The target is lysozyme from Oppiidae.

Target sequence: MGAKIITLIALALMNMSICTGRSINGAGLELLKVSEGFVADFYHDQIGLKTIGYGHACKWQGCDGIHPPISKAEGTKILMKDLVQFEKCVERLVPAGLNDNQFSACVDFAFNMGCGAFGGSDILKQLRANNRVGAADAFLKYDEAGGRRIEGLTVRRRKDRELFLA

Starting binder, 63 residues: MKELKKALRKLERELLKKLEEAAKLAANDPEALEEIEIAQNRTARSFPRMFEKLDEEEEAEKQ

Modelled complex:
């Protein structure tokens, strides 16, 4: 394979990585924003991480170029960048067959509970079995943290299921 | 590292217990309840994320 062909393949692979971002839709983004809340200034979260916006942790995602107070529009821009890894996670695990609402509910779940939690979930198992109703209902199983049912998670999983079925 | 993770899991359980207690006390205050539910959602995300990062740091130290 000639050098020009190898270069074109590398650019195509890079462009696939850059251009393959399926994005959360407006309904999913709004669900996520309401659930995560907005803070215009830096604060330290429950484990001491410097944080801003819709739960953006500086240690893990960086805060270079962020100058508080930030607007909700600036917070949204930061959040959209933070969501890319979870959008890619859902795309990788369920490459086809999700409408935009279903995709977005899964992205919200992966953002809140983790890509690993989504990957091991009954939600994914039901999706792979083409059981869309079973997948929707399976969201409701994931409302625990720290060994207890947490109302804020119960509410969010019900919203995820509602979005998935919409 | 083992002891740090154990302490953090205990902190996670204690914090979530207190937040759920607060949610019960705020049952008739929708604005307060909404803020508590936001805190619950952030807490539920933050600790597993921290454990993942600690695991990554542990693996990096082996290299």
């Amino acid at each position: 394979m000639g050098a020009k062909i190898i270069t074109l393949i590398a650019l195509a692979l890079m462009n696939m990585s850059i251009c393959t971002g399926r994005s959360i839709n407006g309904a999913g983004l709004e669900l996520l924003k309401v659930s995560e809340g907005f803070v215009a200034d830096f604060y330290h979260d429950q484990i001491g991480l410097k944080t801003i916006g819709y739960g953006h942790a500086c240690k893990w995602q960086g805060c270079d170029g962020i100058h508080p107070p930030i607007s909700k529009a600036e917070g949204t821009k930061i959040l959209m960048k933070d969501l890319v890894q979870f959008e890619k996670c859902v795309e990788r695990l369920v490459p086809a067959g999700l409408n935009d609402n279903q995709f977005s509910a899964c992205v919200d779940f992966a953002f809140n509970m983790g890509c690993g939690a989504f990957g091991g979930s009954d939600i994914l198992k039901q999706l792979r079995a083409n059981n869309r109703v079973g997948a929707a209902d399976a969201f409701l199983k994931y409302d625990e943290a720290g060994g207890r049912r947490i109302e804020g998670l119960t509410v969010r999983r019900r919203k995820d299921r509602e979005l998935f079925l919409a | 590292m083992k002891e740090l993770k154990k302490a953090l899991r205990k902190l996670e359980r204690e914090l979530l217990k207190k937040l759920e207690e607060a949610a019960k006390l705020a049952a008739n205050d929708p604005e307060a309840l909404e803020e508590i539910e936001i805190a619950q959602n952030r807490t539920a995300r933050s600790f597993p994320r921290m454990f993942e990062k600690l695991d990554e740091e542990e693996e990096a130290e082996k290299q």

Every structure and every outcome described here was computed rather than measured, so whether any of these designs really binds is unknown.

The first variant carried two swaps, L16F on the binder's helix 1 and E37K on its helix 2. Leu16 had rested against the target's Ala145 and Ile150. Glu37 had lain over the target's Gly152, with its negative charge close to that of the target's Glu151. The variant ranked higher than the starting design and became the incumbent. Phe16 kept both neighbors and also reached the target's Arg148, while Lys37 stayed on Gly152 without the like charges facing each other. A broader nonpolar surface and less repulsion probably both suited the site, but the swaps came together and neither can be credited alone.

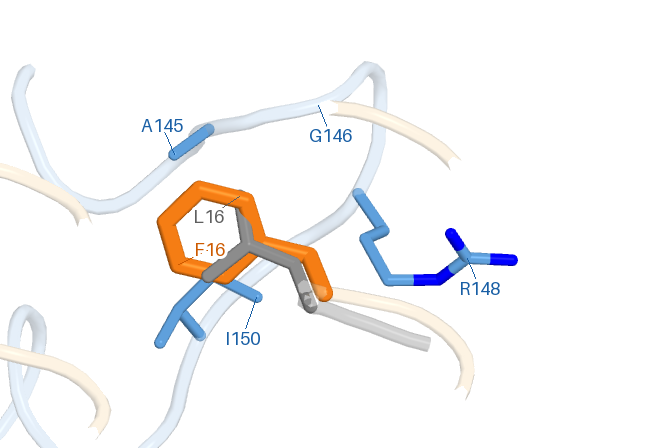
Close-up of L16F, with the old side chain in gray, the new one in orange and the target's Ala145, Gly146, Arg148 and Ile150 in blue. Dashes in these pictures mark polar contacts in a single prediction; the text counts only contacts that most of the models share.

The next variant changed two helix 2 positions, R42M and M50E. The side chain of Arg42 had hydrogen-bonded to the backbone of the target's Glu36, and Met50 had sat against the target's Ile47. This variant ranked far lower, and the incumbent stayed. The prediction no longer settled on a placement against the target, so there are no new contacts to read. A plausible reason is mismatched polarity at both places: Met42 cannot replace arginine's hydrogen bond, and Glu50 puts a charge beside a nonpolar isoleucine.

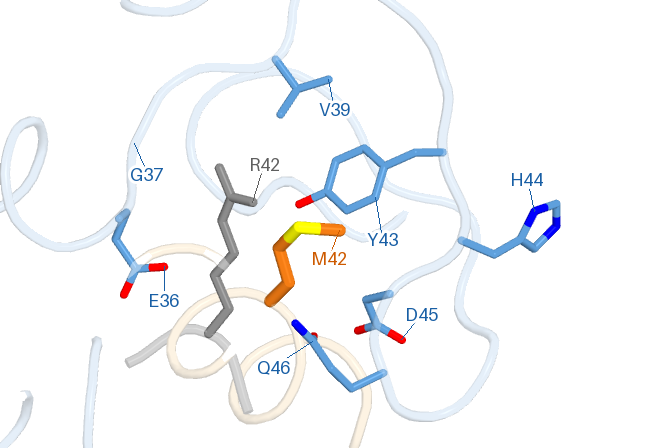
R42M laid onto the earlier design's pose, with the target's Glu36, Gly37, Val39, Tyr43, His44, Asp45 and Gln46.

E52A was then tried alone, near the far end of the helix 2 contact. Glu52's side chain had hydrogen-bonded to the backbone of the target's Gly116. The variant ranked about level with the incumbent, which was kept. Ala52 made no lasting contact of its own. Elsewhere, the binder's Leu15 gained contact with the target's Gln46, and its Lys53 came away from the target's Trp60. The lost hydrogen bond seems to have been worth little in the prediction.

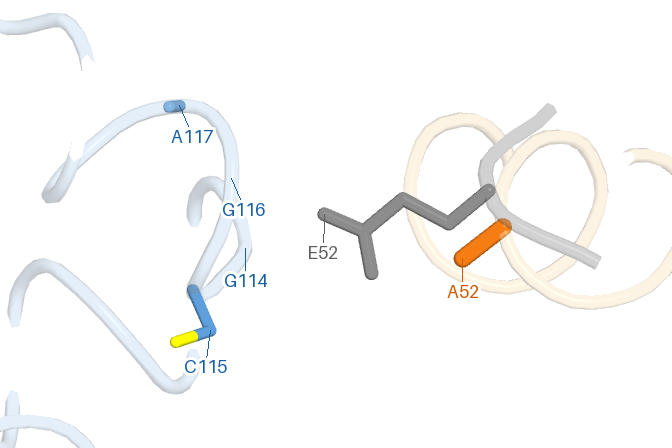
Close-up of E52A with the target's Gly114, Cys115, Gly116 and Ala117.

A paired variant combined F16Y on helix 1 with A44L on helix 2. Phe16 had covered the target's Ala145, Arg148 and Ile150, and the small Ala44 had lain against the target's Leu153. The result was a large drop in rank, and the incumbent held. Tyr16 kept Ala145 and Ile150 but not Arg148. Leu44 touched more than alanine had, adding the target's Asn112 and Met113 to Leu153. Meanwhile the binder's Arg45 lost its contact with Glu36, and its Arg49 lost Phe86 and a hydrogen bond to the backbone of Phe111. Leucine's extra nonpolar bulk may have disturbed these neighbors, though F16Y could equally be to blame.

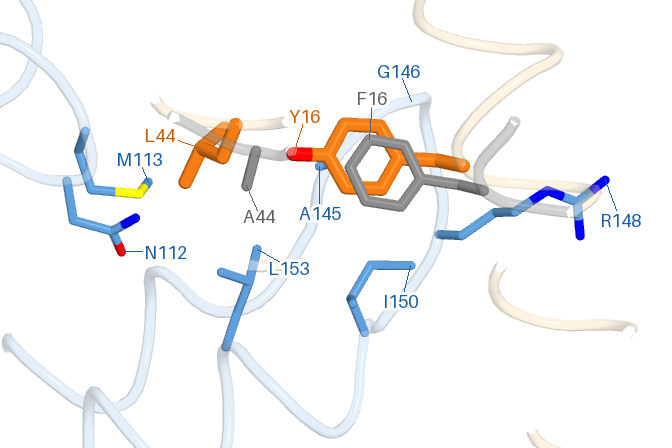
Close-up of F16Y and A44L with the target's Asn112, Met113, Ala145, Gly146, Arg148, Ile150 and Leu153.

Three swaps followed together: E12L and E20G on helix 1, and A39L on helix 2. Glu12 had lain along the target's Gly146, Glu20 had formed a salt bridge with the target's Arg148, and Ala39 had only grazed the target's Gln46. The variant was predicted to weaken binding, and the incumbent stayed in place. Leu12 made only slight contact with Gly146, Gly20 made none that lasted, and Leu39 gained nothing over alanine. Glycine has no side chain with which to hold the target at position 20, which probably contributed, but the three effects cannot be separated.

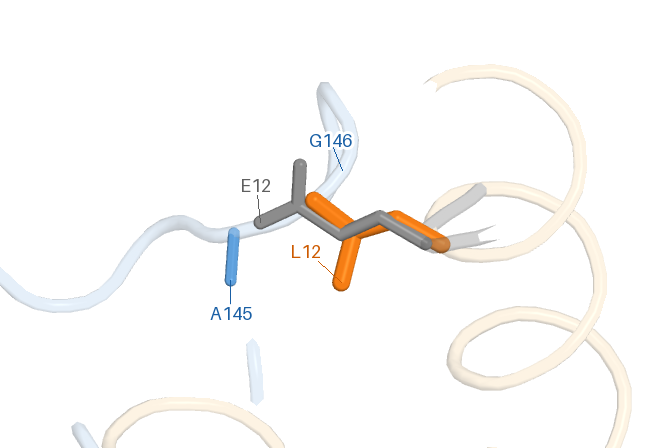
Close-up of E12L with the target's Ala145 and Gly146.

K37R and Q40E came next, one helical turn apart on helix 2. Lys37 had rested on the target's Gly152. Gln40 had touched Ile150 and Gly152, with its side chain also hydrogen-bonded to the backbone of Gly152. The pair made no real difference to the ranking, and the incumbent was retained. Arg37 covered Glu151 as well as Gly152, and Glu40 kept every contact of the glutamine. Both swaps were conservative, one preserving positive charge and the other preserving size, which fits the flat result.

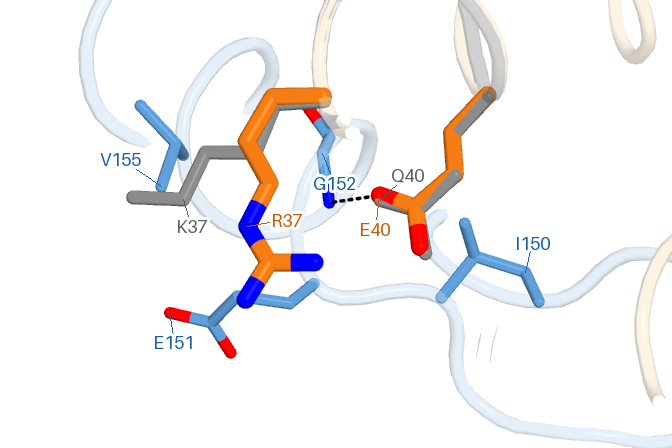
Close-up of K37R and Q40E with the target's Ile150, Glu151, Gly152 and Val155.

Another helix 2 variant joined Q40N, R42W and R49L. Gln40 had the contacts just described, and Arg42 still hydrogen-bonded to the backbone of Glu36. Arg49 lay on the target's Phe86 and hydrogen-bonded to the backbone of Phe111. This variant ranked far lower than the incumbent, which was carried forward. The binder lost its predictable seat on the target. Removing two arginines, with their charge and capacity for hydrogen bonding, is the likeliest cause, although the shorter Asn40 may have added to it.

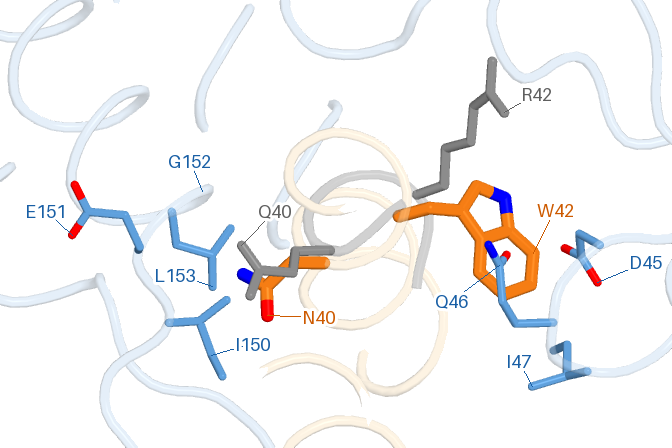
Q40N and R42W laid onto the earlier design's pose, with the target's Asp45, Gln46, Ile47, Ile150, Glu151, Gly152 and Leu153.

The following variant placed amides at three positions: E12Q and E20N on helix 1, and A44N on helix 2. Glu12 had touched Gly146, Glu20 had held its salt bridge with Arg148, and Ala44 had rested on Leu153. It ranked higher and became the new incumbent. Gln12 kept the contact with Gly146. Asn20 exchanged the salt bridge for a hydrogen bond to the backbone of the target's Arg149. Asn44 stayed on Leu153 and hydrogen-bonded to both the side chain and the backbone of Asn112. Uncharged polar groups appear to suit this part of the target, but the gain belongs to the three swaps jointly.

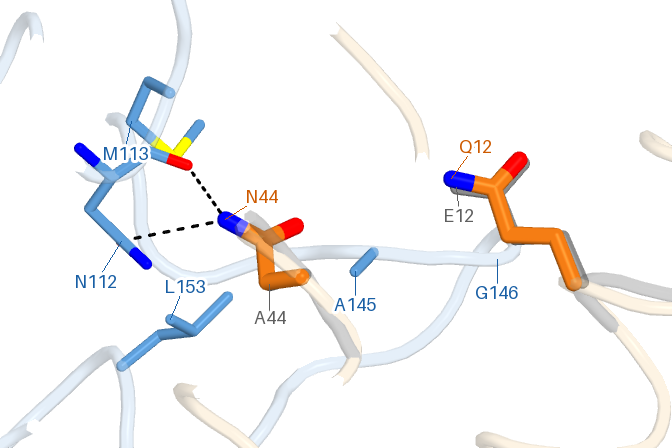
Close-up of E12Q and A44N with the target's Asn112, Met113, Ala145, Gly146 and Leu153.

From this new incumbent, I38N, R49L and K53T were made together on helix 2. Ile38 had brushed lightly against the target's Val34, Ser35, Glu36 and Gly37. Arg49 had covered Trp60 and Phe86 while hydrogen-bonding to the backbone of Phe111, and Lys53 had also lain on Trp60. The variant fell far down the ranking, leaving the incumbent unchanged. No dependable placement remained. Leu49 cannot make arginine's hydrogen bond and Thr53 is much shorter than lysine, so a weakened hold around Trp60 is a reasonable guess.

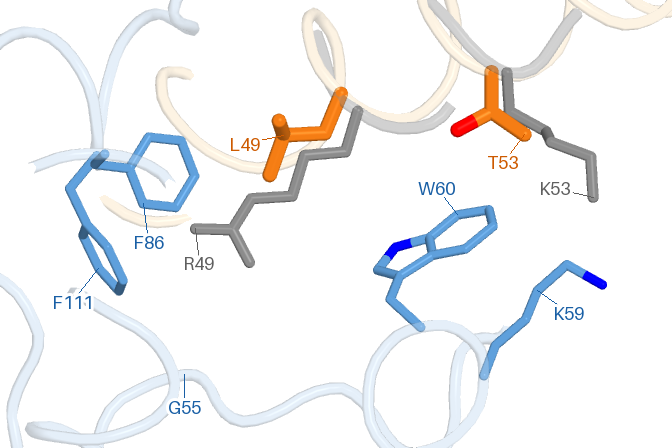
R49L and K53T laid onto the earlier design's pose, with the target's Gly55, Lys59, Trp60, Phe86 and Phe111.

The next set was L11A on helix 1 with R42N and R45V on helix 2. Leu11 had made slight contact with Ile47, and Arg42 had its usual hydrogen bond to the backbone of Glu36. Arg45 was busier: it lay against Glu36, Gly55 and Phe111, formed a salt bridge with Glu36 and hydrogen-bonded to the backbone of Gly55. Predicted binding was much weaker, and the incumbent survived. The model again found no reliable pose. Val45 can supply neither the charge nor the hydrogen bond of arginine, a probable part of the loss.

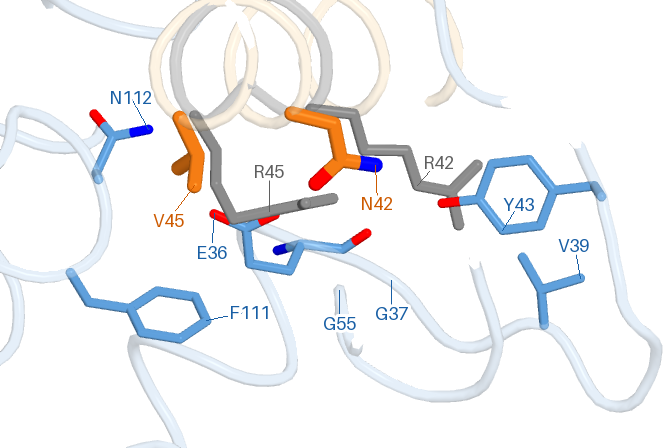
R42N and R45V laid onto the earlier design's pose, with the target's Glu36, Gly37, Val39, Tyr43, Gly55, Phe111 and Asn112.

N20D on helix 1 was then combined with N44D and S46N on helix 2. Asn20 had hydrogen-bonded to the backbone of Arg149, and Asn44 had its two hydrogen bonds to Asn112 and its contact with Leu153. Ser46 had hydrogen-bonded to the target's Asp45 and touched Ile47. The variant ranked far lower, so the incumbent remained. Asp20 formed a salt bridge with Arg148, and Asp44 kept only Leu153. Asn46 held Asp45 and Ile47 while adding a hydrogen bond to Trp60 and contact with Leu49. With contacts gained as well as lost, they do not explain so large a fall.

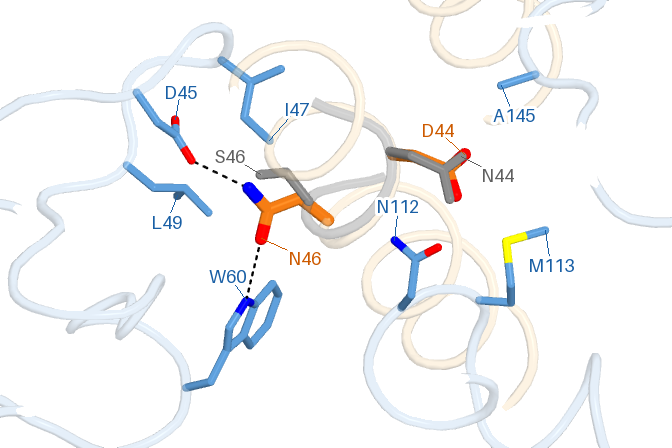
Close-up of N44D and S46N with the target's Asp45, Ile47, Leu49, Trp60, Asn112, Met113 and Ala145.

Two helix 1 swaps, R13K and F16M, were tested as a pair. Arg13 had lain on Gly146, and Phe16 on Ala145 and Ile150. The variant was predicted to bind less well than the incumbent, which stayed. Yet Lys13 kept Gly146 and its own backbone gained a hydrogen bond to Arg148, while Met16 touched Arg148 in addition to Ala145 and Ile150. The contact pattern therefore does not account for the decline; loss of the aromatic ring at 16 is one possibility.

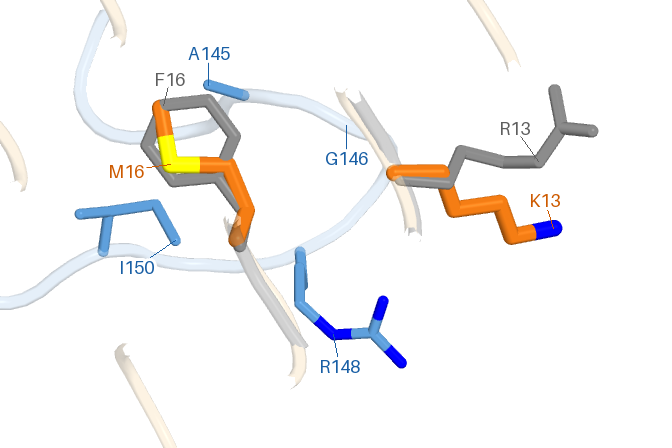
Close-up of R13K and F16M with the target's Ala145, Gly146, Arg148 and Ile150.

L15I on helix 1 was joined by K37E and R42T on helix 2. Leu15 had rested on Gln46, Lys37 had covered Gly152 and Val155, and Arg42 had hydrogen-bonded to the backbone of Glu36. This combination ranked lower, and the incumbent was kept. Ile15 touched Gln46 and Ile47 only lightly. Glu37 was again close to the like charge of Glu151, and Thr42 lay on Glu36 without the hydrogen bond. The binder's Arg45 also lost contact with Glu36. Renewed repulsion at 37 and a shorter reach at 42 are both likely contributors.

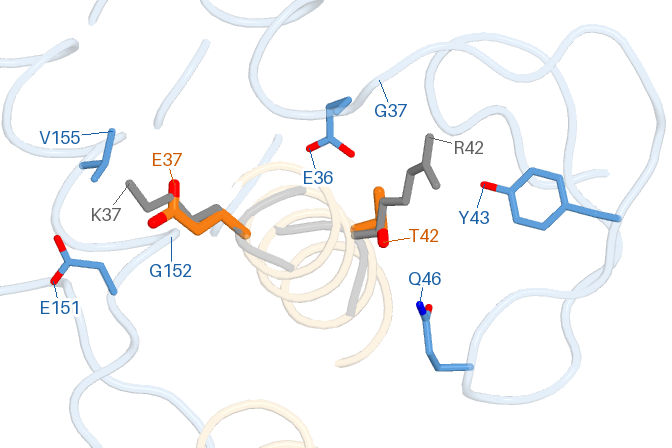
Close-up of K37E and R42T with the target's Glu36, Gly37, Tyr43, Gln46, Glu151, Gly152 and Val155.

N41D and N44P then altered the middle of helix 2. Asn41 had been among the best-connected residues: it touched Ser35, its side chain hydrogen-bonded to Arg156 and to the backbone of Gly152, and its own backbone hydrogen-bonded to Asn112. Asn44 had the contacts already described. The drop was large, and the incumbent stood. No trustworthy pose emerged. Proline commonly disrupts a helix when placed inside one, which may be enough to explain the result, so the effect of Asp41 remains unclear.

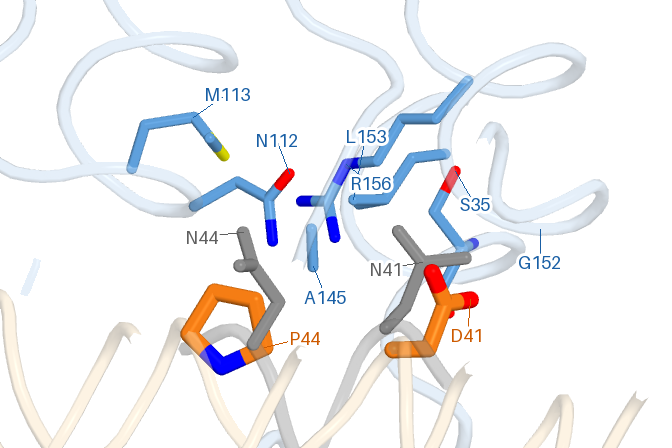
Close-up of N41D and N44P with the target's Ser35, Asn112, Met113, Ala145, Gly152, Leu153 and Arg156.

N44A was examined on its own, putting back the residue of the starting design. Asn44 had contributed hydrogen bonds to the side chain and backbone of Asn112, plus contact with Leu153. The ranking hardly moved, and the incumbent was retained. Ala44 kept Leu153 and lost both hydrogen bonds. By inference, those bonds add little to predicted binding, and a small residue is sufficient here.

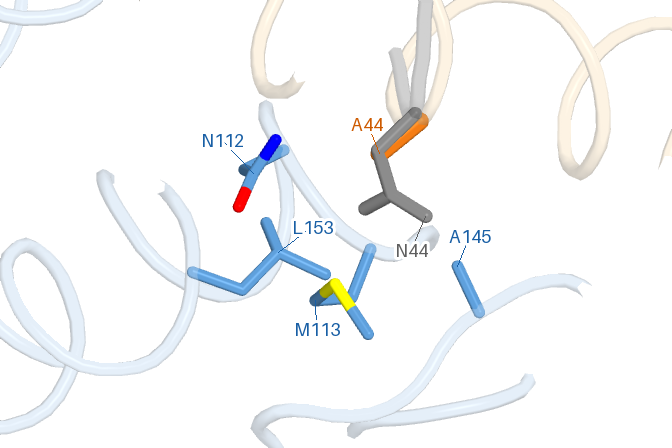
Close-up of N44A with the target's Asn112, Met113, Ala145 and Leu153.

Another triple variant held Q12M and K17R on helix 1 and N41V on helix 2. Gln12 had touched Gly146. Lys17 had lain along Arg148 despite their like charges, and Asn41 had its network around Ser35, Asn112, Gly152 and Arg156. The variant ranked far below the incumbent, which went forward. Its position on the target could not be predicted with confidence. Val41 has no side-chain group to hydrogen-bond with Gly152 or Arg156, making it a likely, though not isolated, source of the loss.

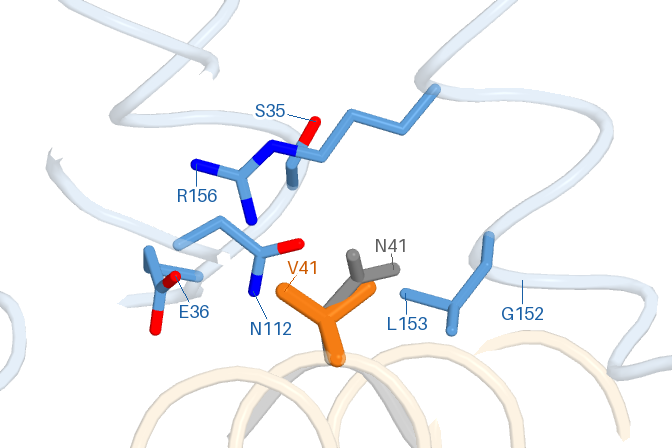
N41V laid onto the earlier design's pose, with the target's Ser35, Glu36, Asn112, Gly152, Leu153 and Arg156.

L11V was a single swap on helix 1, where Leu11 had only skimmed Ile47. The variant and the incumbent ranked about equally, so the latter was kept. Val11 made no lasting contact with the target. Since leucine had offered so little there, trading it for a slightly smaller nonpolar residue plausibly cost nothing.

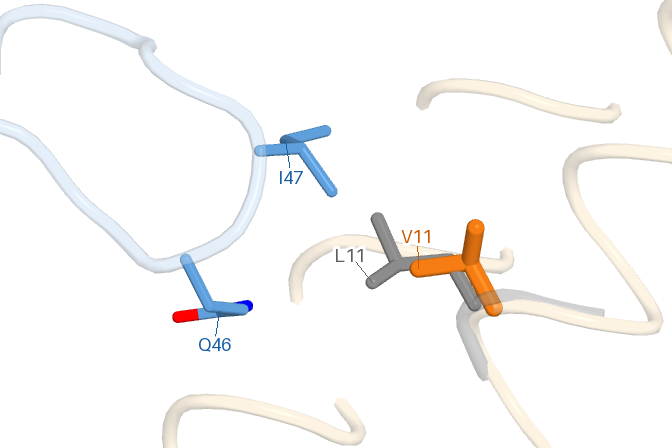
Close-up of L11V with the target's Gln46 and Ile47.

P48N, also a single swap, changed a helix 2 residue that had rested on Met113. The variant ranked higher and replaced the incumbent. Asn48 stayed on Met113, and its side chain added a hydrogen bond to the backbone of Asn112. Nearby contacts were rearranged: the binder's Arg45 gave up its salt bridge with Glu36 but hydrogen-bonded to the backbone of Phe111, and its Arg49 formed a salt bridge with Asp45. Because nothing else was changed, the predicted gain belongs to this swap, probably through asparagine's ability to form a hydrogen bond that proline's side chain cannot.

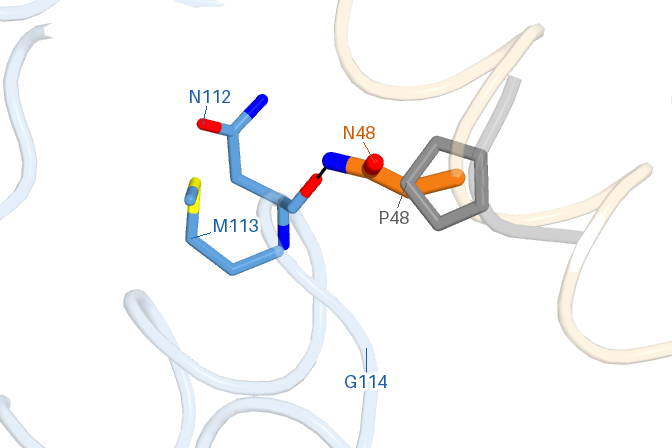
Close-up of P48N with the target's Asn112, Met113 and Gly114.

That last variant was the best design overall, ranking far higher than the starting design. It carried E12Q, L16F, E20N, E37K, A44N and P48N.

Final binder: MKELKKALRKLQRELFKKLNEAAKLAANDPEALEEIKIAQNRTNRSFNRMFEKLDEEEEAEKQ

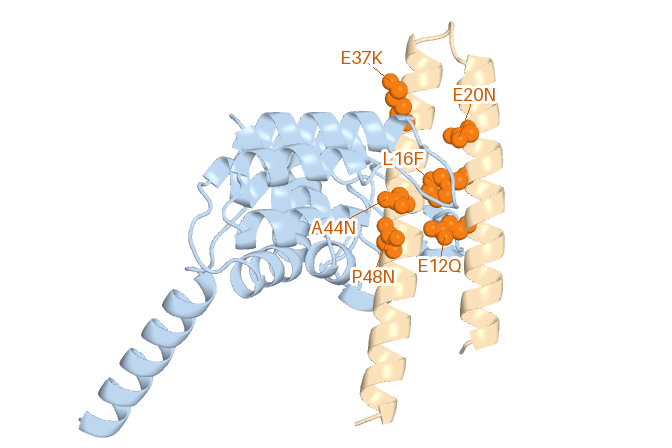
The whole final complex, with the target in pale blue, the binder in pale orange and the side chains that differ from the start as orange spheres.

Taken together, the predictions favor a binder whose helix 2 carries most of the interface, with helix 1 supporting it along the target's 145–150 loop. At 16, they favor phenylalanine against Ala145 and Ile150; leucine, tyrosine and methionine all belonged to lower-ranked designs, though always alongside other differences. At 37, a positive side chain looks better than glutamate, which sits near the target's Glu151.

Position 41 seems to want asparagine, and 42, 45 and 49 arginine, for hydrogen bonds and charge pairing around Glu36, Asp45, Gly55, Phe111, Gly152 and Arg156. Every replacement at these positions accompanied a lower rank, but none was tested alone. Met50 and Lys53 suit the surface around Ile47 and Trp60, with the same reservation. At 48, the case for asparagine over proline is clearer, because that swap was isolated.

Other positions are more forgiving. Alanine served as well as asparagine at 44 and as well as glutamate at 52, and valine matched leucine at 11. Glutamine at 12 and asparagine at 20 were part of a successful set, but their separate worth is unknown. The predictions advise against proline within helix 2, negative charge near Glu151 and the loss of helix 2's arginines. They also caution that more contacts do not by themselves make a better design.